# Design review: a minibinder against a halobacterial DUF211 protein

## The starting design

The target was a DUF211 domain-containing protein from Halobacteria, possibly a single domain of it.

Target sequence: MAPIRRLVLDVLKPHSPSTVEFAREVAASTGVAGVNTTLLETDREVQNLRIIAEGEDIDVDEVERRIGDLGGTVHSIDEVVAGERLVEYRDQPQDWSPS

Starting design: SDDELLARVERLADYVDNNDVSAQELFDFVAYAFNITINHPGKNRREIYLIGFRYKYRYAQLAKKDPALEGGLRELARLYDQAKAAVREQDRQQ

Modelled complex:
């Protein structure tokens, strides 16, 4: 089965716990080597995060479970990279994460 | 008018906050806020969108506990994406 190497998640979360705590918790997931979180939108009760997780064999179910345990909701999975070879995103003028 | 739409959404949000509304009532409110956002440009469009955004999150929390709500959550997610696009398009034109 091909390993999952990168996930980009659109997540809604309560104000507490903090963005830092979300990043640390996702980073603790099996197969995750690093995490980047970006606050996209905030209102008085809810925040929208982009969470980027990278690793050699990410346990996607665990990542989603940890987000859920913190009160987060995964709205969508916007990007998935699978396989032994990393396929880079190219030719699109959007948020660009160098690998 | 745009101000009247915001005032109505705010009154409905207050109702939701002060009463034990059903999941269906919450769905109806979120869908209402997003449909206004989608269909009515104006100075309050983003604020109405953010109200819808807030209560969609509450609906998502209910759906974690009740699988029967997954269909509703998916529909609200679709409306959320449309509302978000409408707000971003209007913001670009300002």

The starting design was a helical minibinder of 94 residues, and it could not be placed on the target with any confidence. All structures described here, and all gains and losses in binding, were estimated by computation rather than measured. Each trial altered the reference, meaning the best design up to that point, and was judged against it. Substitutions always refer to the binder.

## Binder helices 3 and 4

Trial 1 changed tyrosine 80 to asparagine and arginine 88 to valine, both in helix 4. Without a settled pose, neither original residue had identifiable partners. Carrying these substitutions, the binder was predicted to bind worse than the reference. Its placement remained uncertain, so no contact could explain the decline.

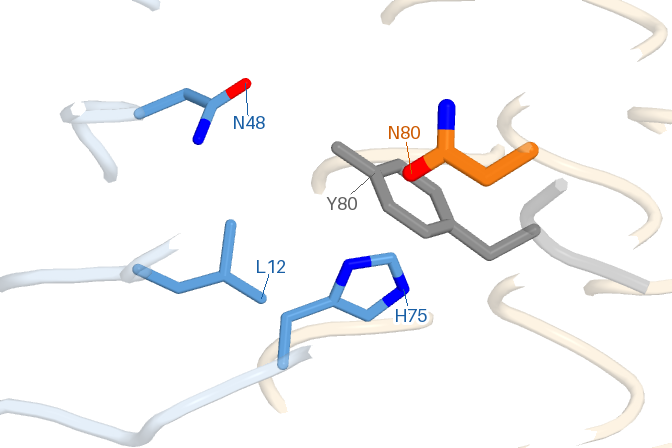
Tyrosine 80 to asparagine, with the old side chain in gray, the new one in orange and target Leu12, Asn48 and His75 in blue. In every panel, a dashed line is a polar contact in that particular model; a bond that most other predictions lack is treated as absent in the text.

Trial 2 changed tyrosine 57 to phenylalanine in helix 3 and tyrosine 80 to phenylalanine in helix 4, removing hydroxyl groups whose partners were unknown. Following these substitutions, the modelled complex was less stable, and they were dropped. There was still no reliable pose from which to read a cause.

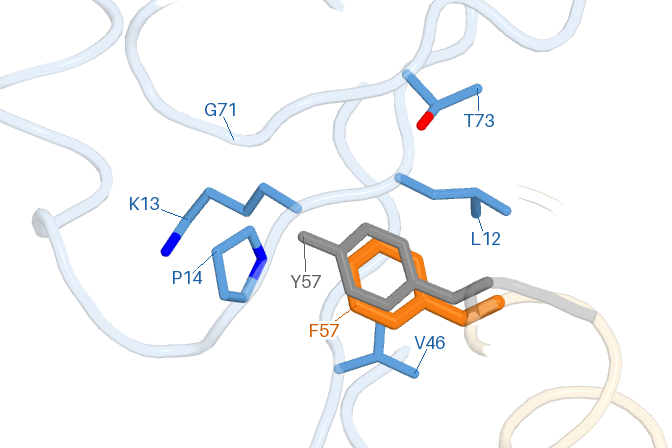
Tyrosine 57 to phenylalanine, shown with target Leu12, Lys13, Pro14, Val46 and Gly71.

Trial 3 changed phenylalanine 53 to methionine in helix 3, where the old ring had no assignable contacts. Were the binder to take on this substitution, the predicted result would be a large improvement in binding. The design now had a defined pose, with Met53 resting against target Leu12, Glu41 and Val46. A flexible, unbranched hydrophobic side chain probably fitted this strand surface better than a rigid ring. This design became the reference.

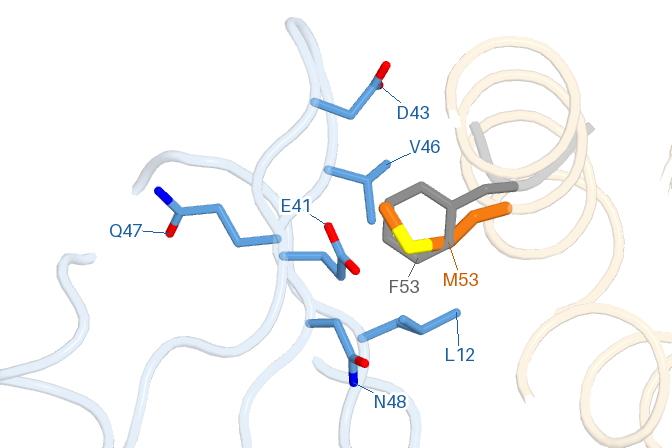
Phenylalanine 53 to methionine, shown with target Leu12, Glu41, Val46 and Asn48.

Trial 4 changed arginine 54 to valine and lysine 64 to glutamate, both in helix 3. Arg54 had lain against target Asp43 and Glu45, forming a salt bridge with Asp43 despite the nearby positive charge of target Arg44. Lys64 had donated a hydrogen bond to the backbone of target Gly72. Carrying both substitutions, the binder was predicted to bind far worse, and it could no longer be placed reliably. Valine cannot form a salt bridge, nor can glutamate donate to a backbone carbonyl, so either change could have contributed.

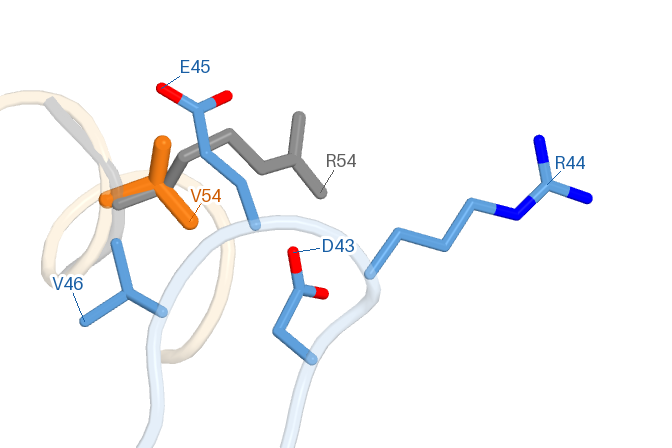
Arginine 54 to valine, shown with target Asp43, Arg44, Glu45 and Val46.

## Helix 4 and target His75

Trial 5 changed alanine 77 to tyrosine in helix 4, where the alanine had only grazed target His75. Following this substitution, the computed complex was far less stable. Tyr77 reached target Thr73 and His75, but binder Met53 lost contact with target Glu41. The bulky ring may have shifted the binder at a spot with room for only a small residue.

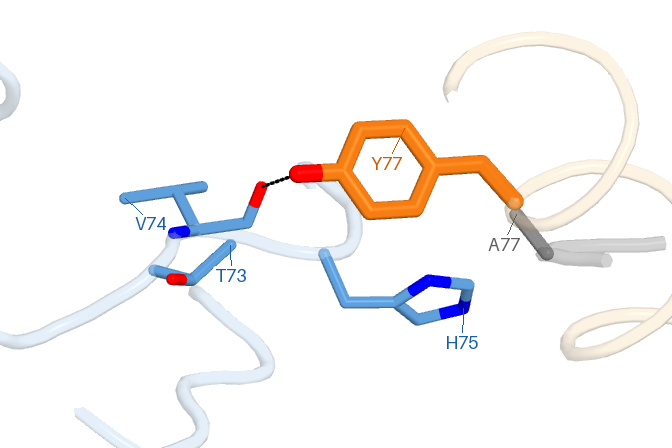
Alanine 77 to tyrosine, shown with target Thr73, Val74 and His75.

Trial 6 changed aspartate 81 to proline, replacing a helix 4 residue that had hydrogen-bonded to target His75. Were the binder to adopt it, a large loss of binding would be expected. Pro81 made no lasting contact, and the interface rearranged. Binder Met53 traded target Val46 for Asn48, and binder Tyr80 moved its hydrogen bond from target Asn48 to Asp10. Binder Tyr57 left target Lys13, while binder Lys56 settled against target His75. Besides removing a hydrogen bond, proline probably distorted the helix.

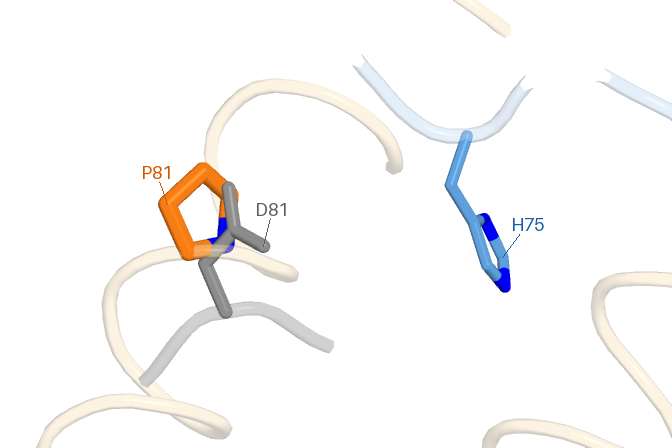
Aspartate 81 to proline, shown with target His75.

## Binder position 54 and the target's charged loop

Trial 7 changed arginine 54 to aspartate, reversing the charge that had paired with target Asp43 beside Glu45. Carrying this substitution, the binder was predicted to bind far worse than the reference. Asp54 touched target Asp43 and Val46 and hydrogen-bonded to the Val46 backbone, and binder Leu50 gained contact with Asp43. These additions apparently could not offset replacing a salt bridge with repulsion between neighbouring carboxylates.

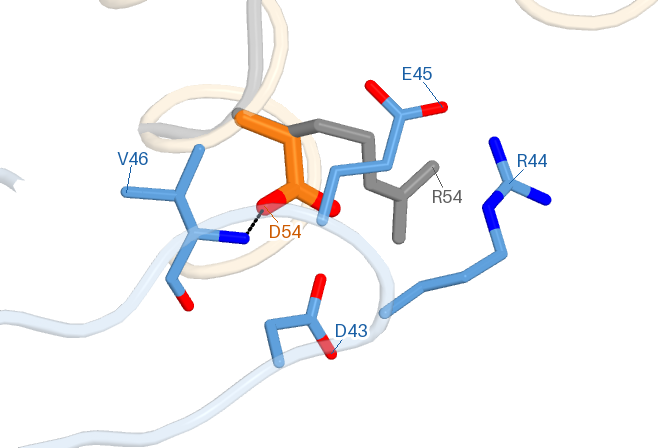
Arginine 54 to aspartate, shown with target Asp43, Arg44, Glu45 and Val46.

Trial 8 changed arginine 54 to threonine, offering the same loop a short, neutral side chain. Following this substitution, the modelled complex was less stable. Thr54 hydrogen-bonded to target Asp43 and touched Glu45 and Val46, while binder Tyr80 lost its bond to target Asn48. The penalty was milder than with aspartate, suggesting that a neutral partner for Asp43 avoided repulsion but fell short of a salt bridge.

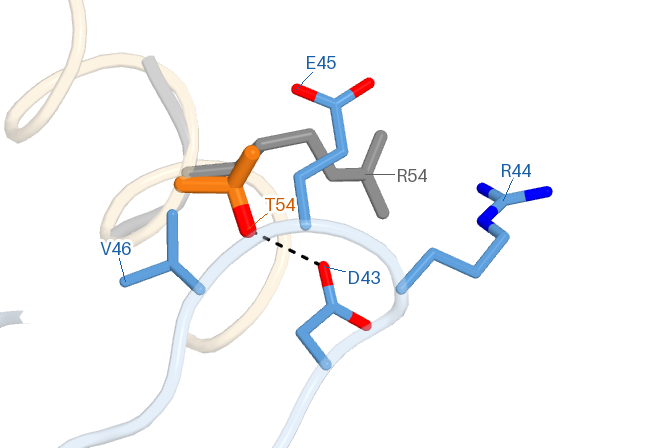
Arginine 54 to threonine, shown with target Asp43, Arg44, Glu45 and Val46.

## Polar contacts along the target's strands

Trial 9 changed glutamine 61 to asparagine in helix 3 and tyrosine 80 to valine in helix 4. Gln61 had hydrogen-bonded to target Thr73, while Tyr80 had bonded to target Asn48 and leaned on His75. Were the binder to take on both, the computed result would be a large loss of binding. No dependable pose remained. The shorter side chains may have failed to reach their partners, though their effects could not be separated.

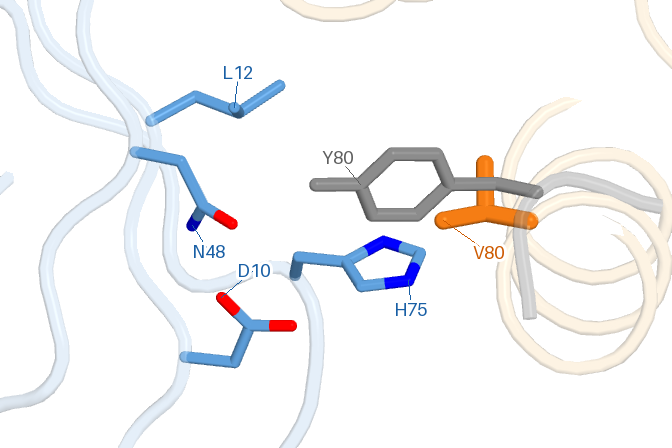
Tyrosine 80 to valine, shown with target Asp10, Leu12, Asn48 and His75.

Trial 10 changed serine 1 to glycine and lysine 84 to arginine. Ser1, at the start of the chain, had no consistent target contact, while Lys84 in helix 4 had formed a salt bridge with target Asp10. Carrying the pair, the binder was predicted to bind better, and it became the reference.

Arg84 kept the salt bridge and added a hydrogen bond to target Asn48, which binder Tyr80 gave up. Binder Leu50 gained contact with target Asp43, and binder Arg88 no longer sat near the like charge of target Arg50. Arginine's broad guanidinium group plausibly helped by spanning Asp10 and Asn48, but neither substitution was tested alone.

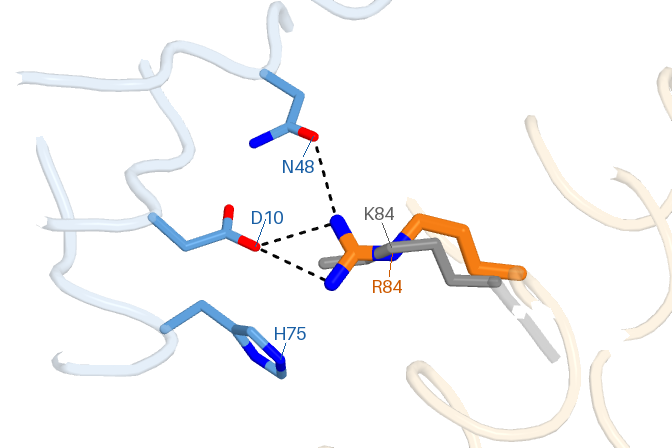
Lysine 84 to arginine, shown with target Asp10, Asn48 and His75.

## Helix 3 across the target's loop and strands

Trial 11 changed arginine 54 to glutamine and tyrosine 80 to phenylalanine. In this reference, Arg54 lay along target Asp43, Arg44 and Glu45 with its salt bridge intact, and Tyr80 rested on target His75. Following these substitutions, the predicted complex was far less stable. Gln54 touched target Glu45 and Val46, but both it and binder Leu50 were out of contact with Asp43. Phe80 still met His75. The missing salt bridge was a likely contributor, although a cost from the lost hydroxyl could not be excluded.

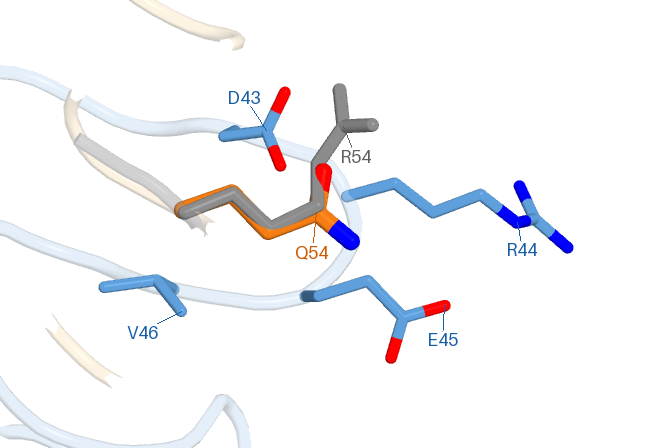
Arginine 54 to glutamine, shown with target Asp43, Arg44, Glu45 and Val46.

Trial 12 changed lysine 56 to tyrosine and alanine 60 to threonine, a turn apart on helix 3. Lys56 had hydrogen-bonded to target His75, and Ala60 had touched target Thr73. Were the binder to adopt both, an improvement in binding would be expected.

Tyr56 retained a hydrogen bond to His75 while laying its ring against that residue and target Leu12. Thr60 both touched and hydrogen-bonded to Thr73, and binder Gln61 regained a bond to Thr73 that had been seen in an earlier reference. Each new side chain combined close packing with a polar bond, which probably suited this partly polar surface. The pair was carried forward in the new reference, with their separate contributions unknown.

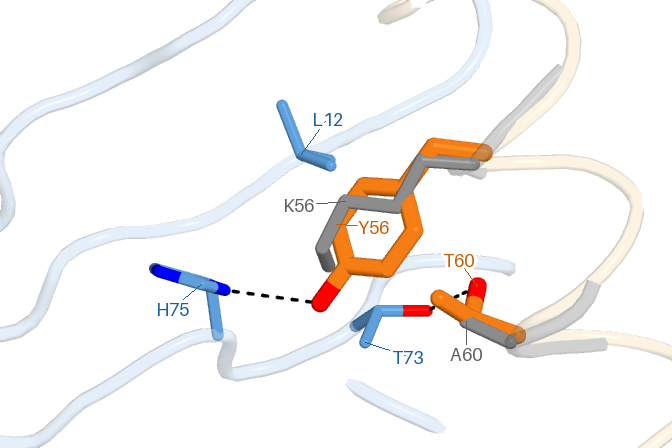
Lysine 56 to tyrosine and alanine 60 to threonine, shown with target Leu12, Thr73 and His75.

Trial 13 changed arginine 54 to aspartate and lysine 64 to threonine. The old residues had supplied the salt bridge to target Asp43 and the hydrogen bond to the backbone of target Gly72, respectively. Carrying these substitutions, the binder was computed to bind worse than the reference. Asp54 again bonded to the backbone of target Val46 while sitting against the like charge of Asp43, and Thr64 found no steady partner. Both the repulsion and the lost bonds may have mattered.

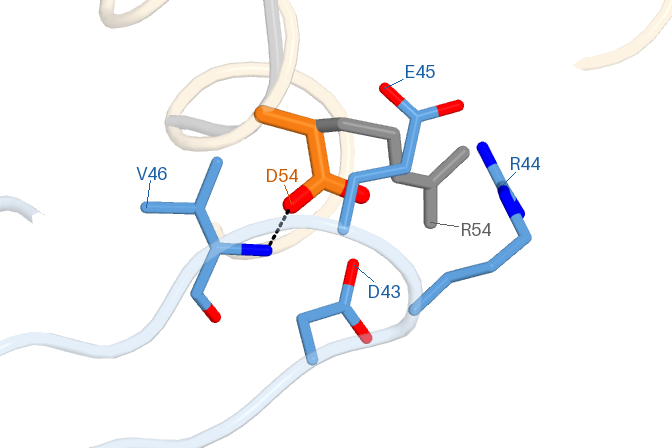
Arginine 54 to aspartate, shown with target Asp43, Arg44, Glu45 and Val46.

Trial 14 changed leucine 50 to asparagine in helix 3, where the leucine had lain against target Glu41. Following this substitution, the modelled complex was less stable. Asn50 touched target Asp43 instead, and binder Met53 lost contact with target Val46. Target Glu41 gained a hydrogen bond from binder Tyr49 and a salt bridge from binder Arg88. Those polar contacts seemed to be worth less than the nonpolar packing around Leu50 and Met53.

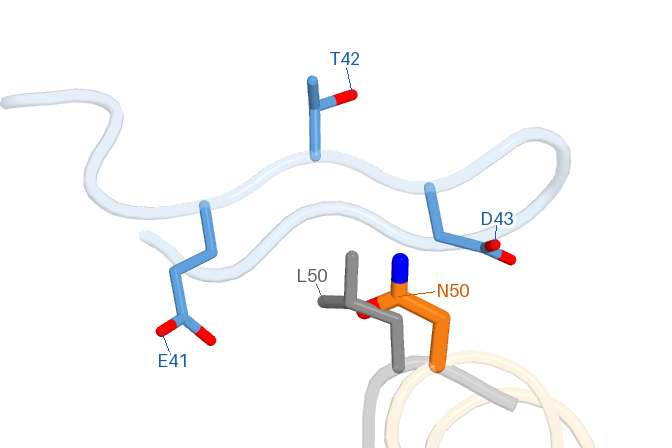
Leucine 50 to asparagine, shown with target Glu41, Thr42 and Asp43.

Trial 15 changed arginine 54 to glutamate. The arginine had paired with target Asp43 and touched Glu45, while lying near the like charge of target Arg44. Were the binder to take on this substitution, the predicted result would be a loss of binding. Glu54 formed a salt bridge with Arg44 and touched target Glu45 and Val46, but it sat close to Asp43, and binder Arg58 lost its salt bridge to Glu45. With acids on either side of Arg44, the loop apparently preferred a positive partner overall.

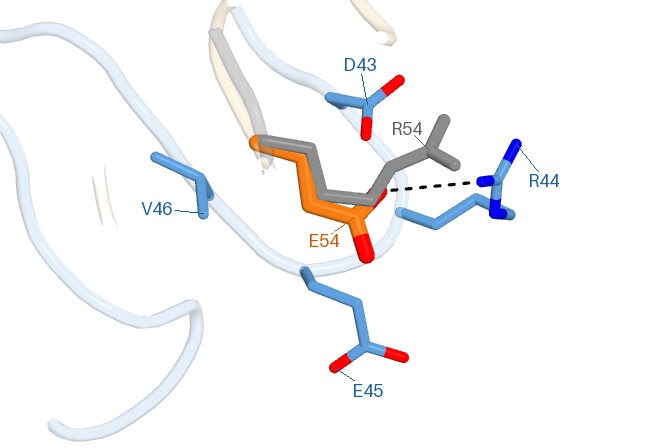
Arginine 54 to glutamate, shown with target Asp43, Arg44, Glu45 and Val46.

Trial 16 changed tyrosine 57 to phenylalanine and aspartate 81 to serine. Tyr57 had nestled among target Leu12, Lys13, Pro14 and Val46 and hydrogen-bonded to the backbone of target Gly71. Asp81 had bonded to target His75. Carrying both substitutions, the binder was predicted to bind worse, and the reference stood.

Phe57 kept the ring contacts but lost the backbone bond, while Ser81 still bonded to His75. Binder Tyr56 no longer packed against His75, and binder Asp17 gained a salt bridge with target Arg44. The missing tyrosine hydroxyl was a plausible cause, consistent with trial 2, although neither trial isolated it.

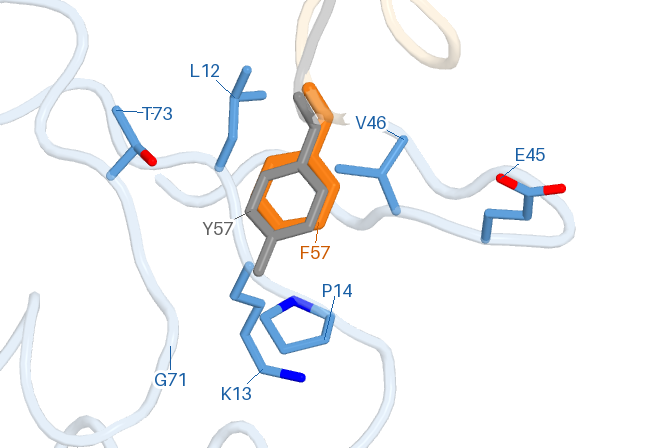
Tyrosine 57 to phenylalanine, shown with target Leu12, Lys13, Pro14, Val46 and Gly71.

## The whole interface

The best design came from trial 12 and was predicted to bind far better than the start, with a confidently modelled interface. It carried serine 1 to glycine, phenylalanine 53 to methionine, lysine 56 to tyrosine, alanine 60 to threonine and lysine 84 to arginine.

Final design: GDDELLARVERLADYVDNNDVSAQELFDFVAYAFNITINHPGKNRREIYLIGMRYYYRYTQLAKKDPALEGGLRELARLYDQARAAVREQDRQQ

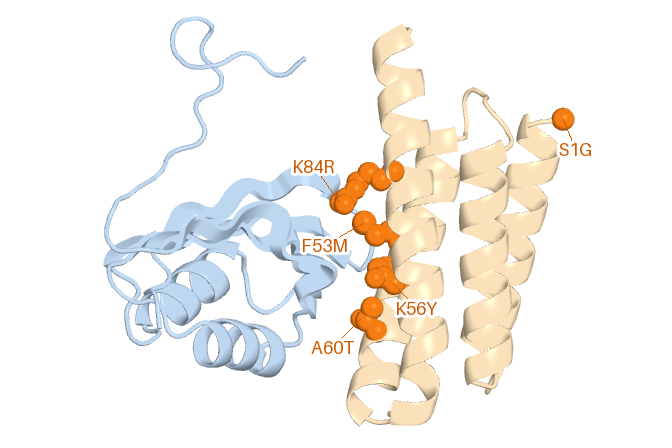
The final complex, with the target in pale blue, the binder in pale orange and the side chains that differ from the start as orange spheres.

The predictions favored an interface carried mainly by helix 3, centred on the hydrophobic patch at target Leu12 and Val46. Flexible methionine at binder position 53 was the only gain traced to a single substitution. It was flanked by nonpolar Leu50 and by tyrosines at 56 and 57 that supplied both ring contacts and hydrogen bonds.

At the acidic edge, the predictions favored positive charge, with binder Arg46, Arg54 and Arg58 pairing with target Glu41, Asp43 and Glu45, respectively. Of these arginines, only Arg54 was varied, and every design that replaced it fared worse. Toward target Gly72 and Thr73, the preferred design offered hydrogen-bonding side chains in Thr60, Gln61 and Lys64. On helix 4 it placed small Ala77, aromatic Tyr80 and polar Asp81 around target His75, with Arg84 spanning target Asp10 and Asn48.

The predictions argued against an acidic or shorter neutral residue at binder position 54, asparagine at 50, a bulky ring at 77 and proline at 81. Less directly, paired substitutions cautioned against removing the hydroxyls at 57 and 80 or shortening the side chains at 61 and 64. Added contacts did not by themselves improve predicted binding, and they tended to disappoint when they came at the expense of the packing around binder Met53 or the salt bridge to target Asp43.